Side-chain replacements in a minibinder against a Clostridium alpha/beta hydrolase

The target was an alpha/beta hydrolase from Clostridium, possibly a single domain of the protein. Its site was a mostly helical surface where acidic side chains surrounded a hydrophobic patch.

Target sequence: MNSFNIEKQSMWKCITKNKLICNESDTLAIILPGLGYTLDKALLDYSKQLILDFKFDCLGIEYGFQVSREAFNRQDENDIRELLLETLDIIFSALELRRGKYKRIILIGKSLGTVLQSRIDKEIKENYDIHIKNIYLTPINETFKENLGKEGLIITGTKDTLISSENLEKIKSEGLRVLEIEDAGHSLCIKGNVLRSIKALEIIIENIKDYLERM

The starting minibinder had 93 residues and met this surface with its first two helices.

Starting sequence: SRNLPKLQRYASKGVRYLQRLAQIGLNRMPGMTEREKRAYRKRFKKTYLRLFRQLREGGRKHLRTREDKREFRATLREVKRRYREFYRALRRN

Co-folded model of the target and the binder:
């Protein structure tokens, strides 16, 4: 298992490192963090470890505004578009460096990352003949400005206020696989109950594992 | 205005994205059929038109002064000039 960084000059006046871990797989997982939910947080770190247990390659995306600690407005479409172009530059650098190696990509996004995820899916498919599987962790209403991929696992909390009931019903009616965590908020934790939050995390990781096995 | 620099940054990033797509195409074209090359150029043009439309809409929505609008029109001309340069490179292959 080898690793190296895909380093990029960010528009937020820093260098992003974007670690690529190689297991000689034809499958690449790309992990897209949230606004403040960085790659080191439990859901994304355990998802990464699970990807590596499957011997897949793994690319962790860094956002320049997180590295430089600059403000980012997820409701400003210009901010979203700038972040998307920077993230696509990183992804396409990885795909060209590893040209011909990947037949399948797994996009794993958390919150803000799910907003980019739908647009990244579209851009990759327009430029590569690669199958894409999606895992959406706590999608938000902005995520639904684009159609979701047809194949995916969606994980959301029943107390999450950043997704409307209308969007949740739309996902279910379209036949996507949805896991709802009872009483969990946007962090997929259950407020005031750490033991239930730990059990919720176990259920989430078990469902991700099952999804990866059945791909 | 604060909006003009934001739109100019997006334009600059968009040109870099087009440049990357053009370079990807140039690297692949020795192994493509003529049909595949034409399809690539068509997708490249579609990406440019989407970017250009987004920029024009952003300018229409957010720029208020005649000076900002004039300067942004120059930005749009540069985006188009860079696109034409990239497209010519793809066509020559």
């Amino acid at each position: 298992m080898n690793s190296f960084n895909i380093e990029k000059q960010s528009m937020w006046k820093c260098i992003t490192k974007n670690k690529l871990i190689c297991n000689e797989s034809d499958t690449l997982a790309i992990i897209l963090p949230g606004l403040g939910y960085t790659l080191d947080k439990a859901l994304l770190d355990y998802s990464k470890q699970l990807i590596l247990d499957f011997k897949f390659d793994c690319l962790g995306i860094e956002y320049g505004f997180q590295v430089s600690r600059e403000a980012f407005n997820r409701q400003d479409e210009n901010d979203i578009r700038e972040l998307l172009l920077e993230t696509l530059d990183i992804i396409f650098s990885a795909l060209e460096l590893r040209r011909g190696k990947y037949k399948r990509i797994i996009l794993i996004g958390k919150s803000l990352g799910t907003v980019l995820q739908s647009r990244i899916d579209k851009e990759i498919k327009e430029n590569y003949d690669i199958h894409i599987k999606n895992i959406y962790l706590t999608p938000i209403n902005e995520t639904f400005k684009e159609n979701l991929g047809k194949e995916g696992l969606i994980i959301t909390g029943t107390k999450d206020t950043l997704i409307s009931s209308e969007n949740l019903e739309k996902i279910k009616s379209e036949g996507l696989r949805v896991l709802e965590i009872e009483d969990a908020g946007h962090s997929l934790c259950i407020k005031g109950n750490v033991l239930r939050s730990i059990k919720a995390l176990e259920i989430i990781i078990e469902n991700i594992k099952d999804y990866l096995e059945r791909m | 205005s604060r909006n003009l620099p934001k739109l100019q940054r997006y334009a600059s990033k968009g040109v870099r994205y087009l440049q990357r797509l053009a370079q990807i195409g140039l690297n692949r074209m020795p192994g493509m059929t003529e049909r595949e090359k034409r399809a690539y150029r068509k997708r490249f043009k579609k990406t440019y038109l989407r970017l250009f439309r987004q920029l024009r809409e952003g300018g229409r929505k957010h720029l208020r002064t005649r000076e900002d609008k004039r300067e942004f029109r120059a930005t749009l001309r540069e985006v188009k000039r860079r696109y034409r340069e990239f497209y010519r490179a793809l066509r020559r292959n």

All structures and effects on binding described here were predicted by computation, not measured. Each design was made from, and compared with, the baseline, meaning the best design up to that point.

Design 1. Replacing binder Tyr10 with Glu gave a design that ranked far worse. In helix 1, the tyrosine had packed against target Arg81, Glu82 and Leu85, whereas the variant could not be placed with confidence. Glutamate probably gave up the ring's packing while bringing negative charge close to Glu82.

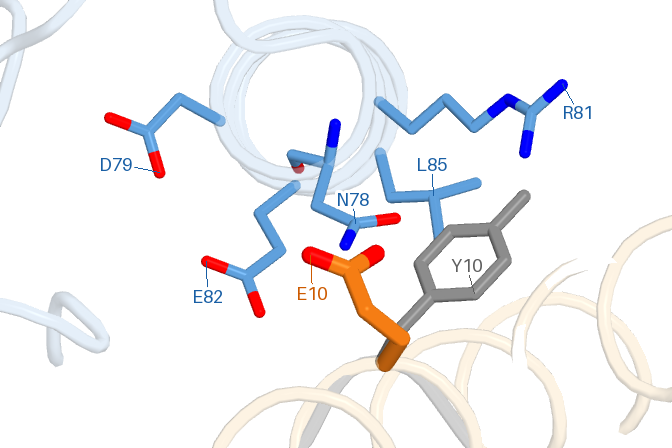
Binder Tyr10 to Glu near target Arg81, Glu82 and Leu85, with the old side chain gray, the new one orange and target residues blue. Here and below, any dashes link polar atoms that lie close in one sampled model; the text follows the consensus of the predictions, so the two can differ.

Design 2. Binder Ile24 to Met was far inferior by the score. The helix 1 isoleucine had rested on target Phe92 and Glu96, and no reliable pose emerged with methionine. Both are hydrophobic, so the compact, branched shape of isoleucine may have mattered.

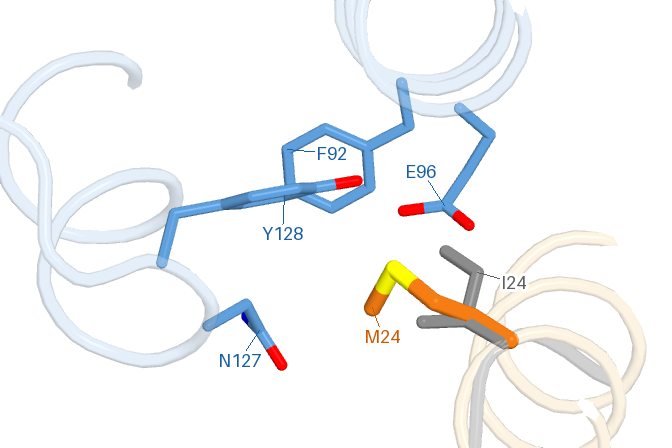
Binder Ile24 to Met, with target Phe92 and Glu96.

Design 3. Binder Arg20 to Tyr was expected to reduce affinity greatly. Although close to the positive target Lys8, this helix 1 arginine had formed a salt bridge with Asp89, hydrogen-bonded to Ser93 and packed against Asp89 and Phe92. The variant's pose was uncertain, but a neutral ring could not have preserved the charge pair.

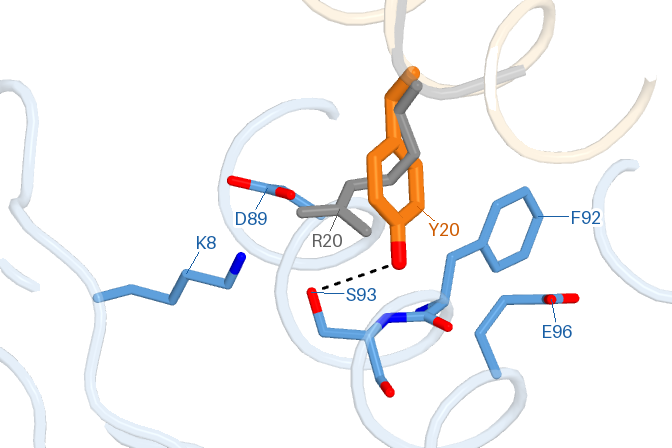
Binder Arg20 to Tyr among target Lys8, Asp89, Phe92 and Ser93.

Design 4. With Arg28 changed to Glu, the binder was far less likely to bind, by the model. From helix 1, arginine had paired with target Glu96 and hydrogen-bonded to the Asn127 backbone. No dependable complex was obtained, plausibly because charge reversal turned attraction into repulsion.

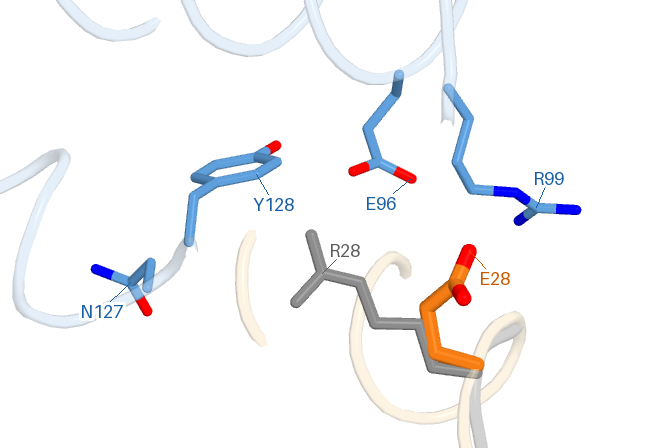
Binder Arg28 to Glu beside target Glu96 and Asn127.

Design 5. Binder Ile24 to Lys ranked far worse. The model found no convincing arrangement to succeed the isoleucine's packing on target Phe92 and Glu96. Lysine might in principle have paired with Glu96, but a flexible, charged chain apparently suited this spot poorly.

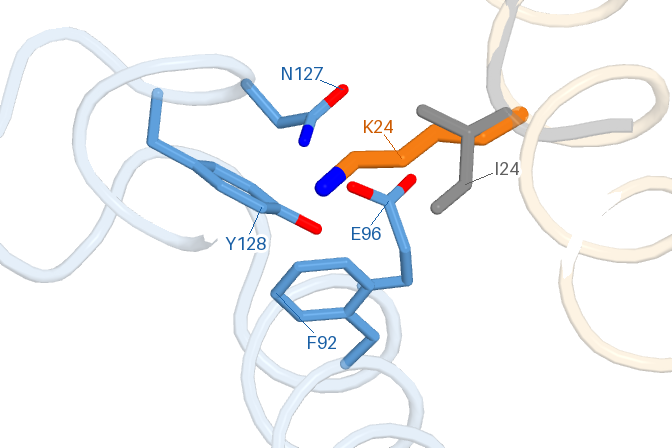
Binder Ile24 to Lys, with target Phe92 and Glu96.

Design 6. Binder Arg9 to Lys, in helix 1, was inferior by the score. Arginine had made a salt bridge with target Glu82, and the variant's placement was unsure despite the conserved charge. The reach of arginine, or its ability to donate several hydrogen bonds in one plane, may have been needed.

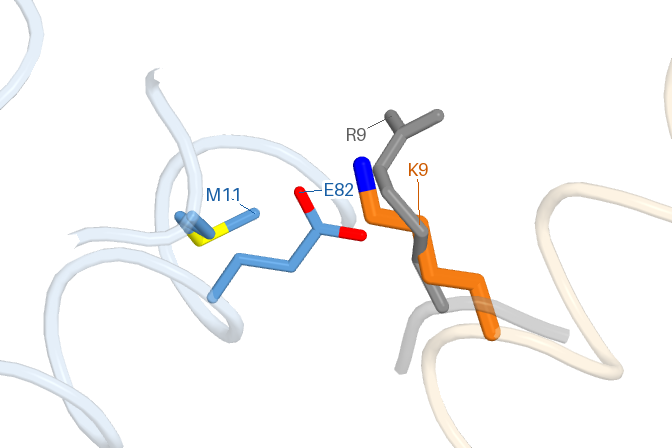
Binder Arg9 to Lys near target Met11 and Glu82.

Design 7. Binder Arg43 to Tyr was expected to reduce affinity. This helix 2 arginine had hydrogen-bonded to the backbone of target Glu126, while tyrosine's contacts could not be assigned reliably. The stiffer side chain perhaps could not reproduce that bond.

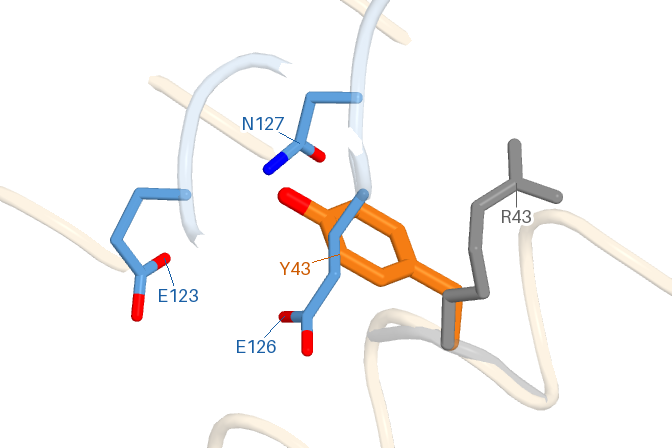
Binder Arg43 to Tyr beside target Glu123, Glu126 and Asn127.

Design 8. The replacement of binder Ile24 by Phe ranked far worse. Isoleucine had fitted against target Phe92 and Glu96, but the aromatic variant had no well-defined pose. Together with methionine and lysine, this suggested a space that favored a short, branched side chain over longer or bulkier ones.

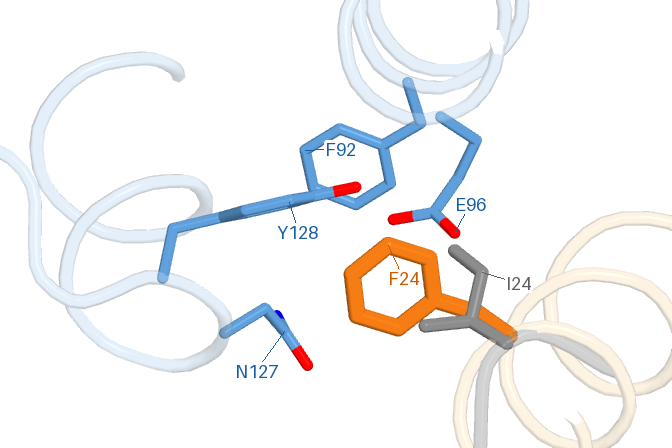
Binder Ile24 to Phe, with target Phe92, Glu96 and Tyr128.

Design 9. Binder Tyr10 to Arg made binding far less likely, by the model. The ring had lain against target Arg81, Glu82 and Leu85, and the new complex was poorly determined. Since both charges fared badly here, aromatic packing seemed more important than charge pairing.

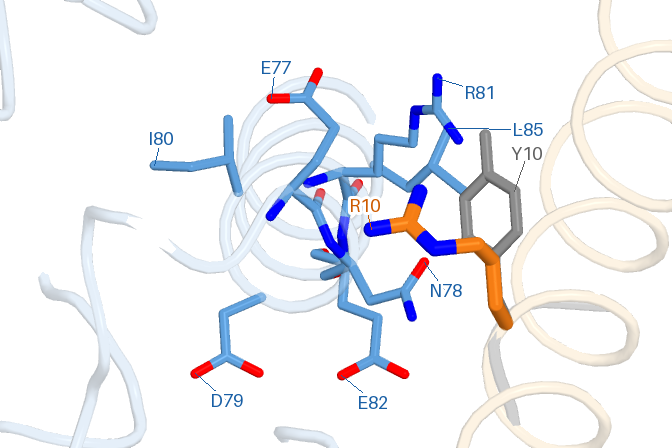
Binder Tyr10 to Arg near target Arg81, Glu82 and Leu85.

Design 10. By the score, binder Arg28 to Tyr was far inferior. Arginine had linked target Glu96 and the Asn127 backbone, and tyrosine yielded no trustworthy pose. A neutral residue had now failed alongside an acidic one, implying that losing arginine's interactions was costly even without repulsion.

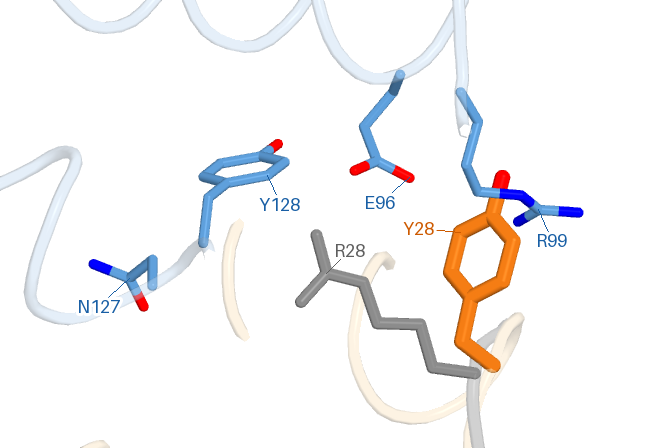
Binder Arg28 to Tyr beside target Glu96 and Asn127.

Design 11. Binder Arg50 to His ranked worse, leaving the starting design as the baseline. From helix 2, arginine had formed salt bridges with target Glu123 and Glu126. The variant was not confidently positioned, and histidine, shorter and mostly uncharged, probably served this acidic pair less well.

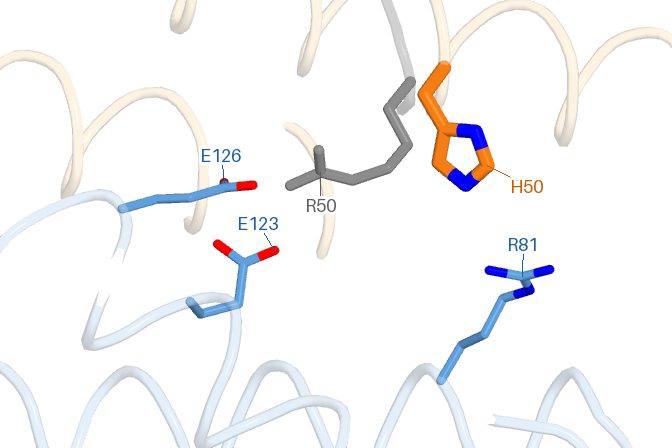
Binder Arg50 to His, with target Arg81, Glu123 and Glu126.

Design 12. Binder Arg16 to Gln ranked far better and became the baseline. Neither residue held a steady target contact from this helix 1 position, so contacts did not explain the gain. Relief of crowded positive charge on the binder was one possibility.

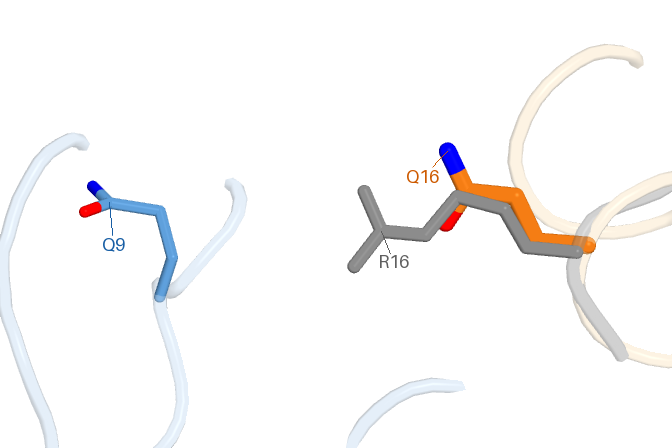
Binder Arg16 to Gln near target Gln9.

Design 13. Binder Leu7 to Ala ranked about the same and was not kept. The helix 1 leucine had only grazed target Asn78, and alanine made no persistent contact. Binder Lys6 traded a salt bridge with target Asp76 for one with Glu82, which binder Arg9 lost. Binder Lys13 gained a hydrogen bond to the target Gln9 backbone, and binder Leu51 met target Leu85. These shifts may have balanced out.

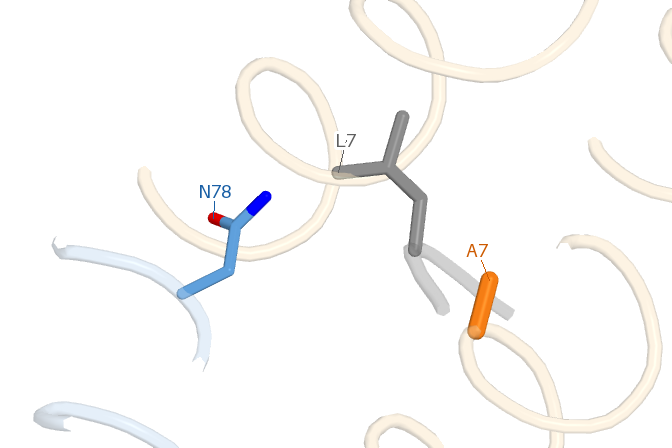
Binder Leu7 to Ala beside target Asn78.

Design 14. Binder Gly14 to Ile was expected to enhance affinity and was carried forward with Gln16. Both residues merely brushed target Leu85, but neighboring binder Lys13 now packed against Leu85 and regained a salt bridge with target Glu86 seen in the starting design. Replacing flexible glycine may have steadied helix 1.

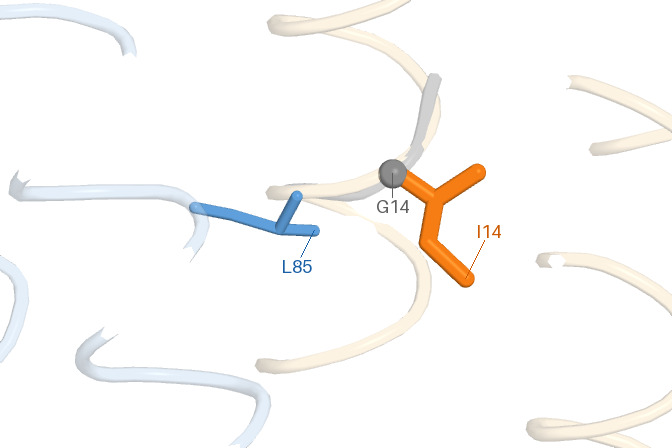
Binder Gly14 to Ile, with target Leu85.

Design 15. Binder Lys13 to Ala was far superior by the score and joined the baseline. Alanine gave up the salt bridge with target Glu86 but still packed against Met11 and Leu85. Binder Arg9, Tyr10 and Ile14 gained packing on target Trp12, Asn78 and Leu85, respectively, and binder Arg20 no longer lay close to target Lys8. The small side chain probably let helix 1 settle more snugly, outweighing the lost charge pair.

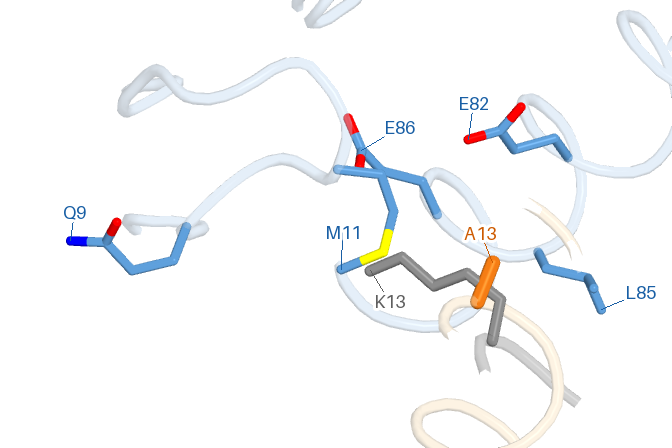
Binder Lys13 to Ala among target Met11, Leu85 and Glu86.

Design 16. Binder Ser12 to Arg left the ranking essentially unchanged and was not retained. Either side chain made only glancing contact with target Met11, suggesting that this helix 1 position was peripheral.

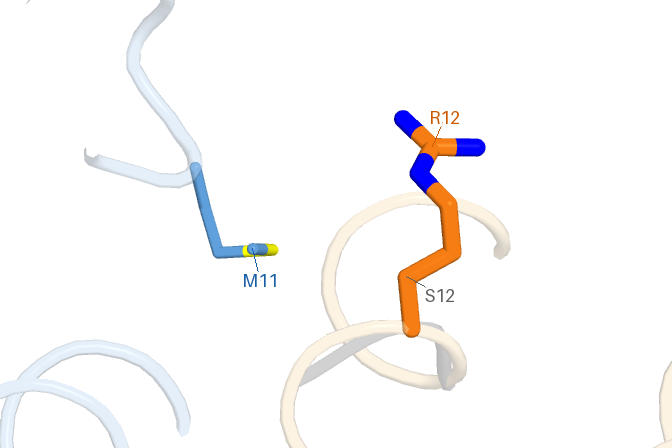
Binder Ser12 to Arg near target Met11.

Design 17. Binder Arg20 to Tyr, repeated on the current baseline, ranked far worse. Tyrosine kept the packing on target Phe92 and Ser93 and hydrogen-bonded to Ser93, but lost both packing and the salt bridge with Asp89. Binder Arg28 gained a hydrogen bond to target Tyr128, while binder Arg9, Tyr10 and Ala13 lost packing on target Trp12, Asn78 and Met11, respectively. The Asp89 pairing thus appeared to help seat the whole helix.

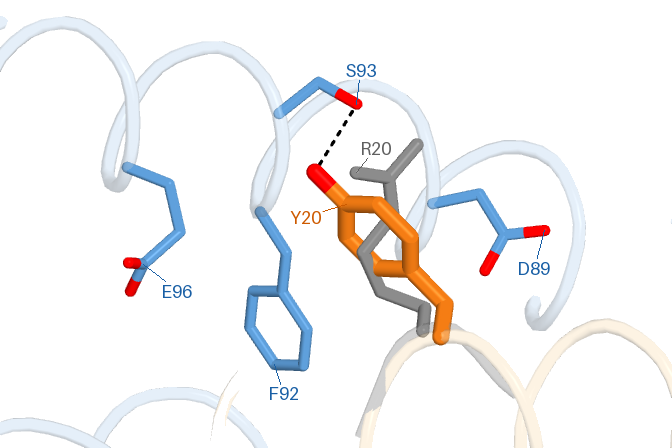
Binder Arg20 to Tyr, with target Asp89, Phe92 and Ser93.

The best overall was design 15, which combined Arg16 to Gln, Gly14 to Ile and Lys13 to Ala. It ranked far better than the start and had a confidently predicted interface. In this complex, binder Gln16 hydrogen-bonded to target Lys8 and packed against Met11, contacts that had not been steady when it was introduced.

Final sequence: SRNLPKLQRYASAIVQYLQRLAQIGLNRMPGMTEREKRAYRKRFKKTYLRLFRQLREGGRKHLRTREDKREFRATLREVKRRYREFYRALRRN

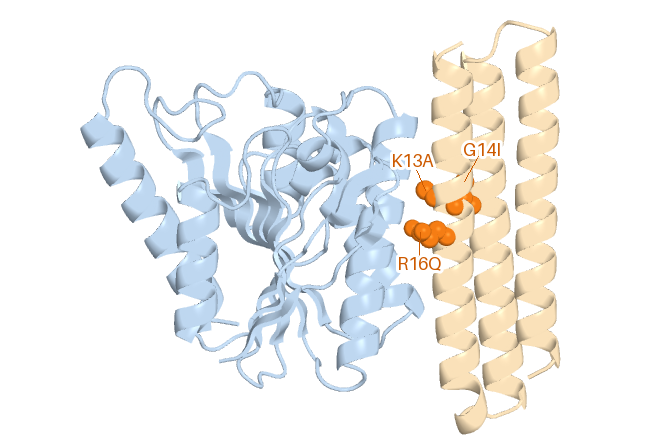
The final complex, with the target pale blue, the binder pale orange and side chains that differ from the start as orange spheres.

The predictions favored a first helix that covered the target's hydrophobic patch of Leu85, Leu88 and Phe92 with aromatic Tyr10 and Tyr17 and aliphatic Ile14, Leu21 and Ile24, although positions 17 and 21 were never varied. On the same helix, small alanine was preferred to lysine at 13, and neutral glutamine to arginine at 16. Around this core, the model favored binder arginines at 9 for target Glu70 and Glu82, at 20 for Asp89, at 28 for Glu96, at 43 for the Glu126 backbone and at 50 for Glu123.

By the same predictions, the choices to avoid in the binder were charge at 10, glycine at 14, longer or bulkier side chains at 24, and loss of those arginines, even to lysine at 9. Positive charge appeared to suit this acidic site where it reached a partner without hindering the close fit of the helix.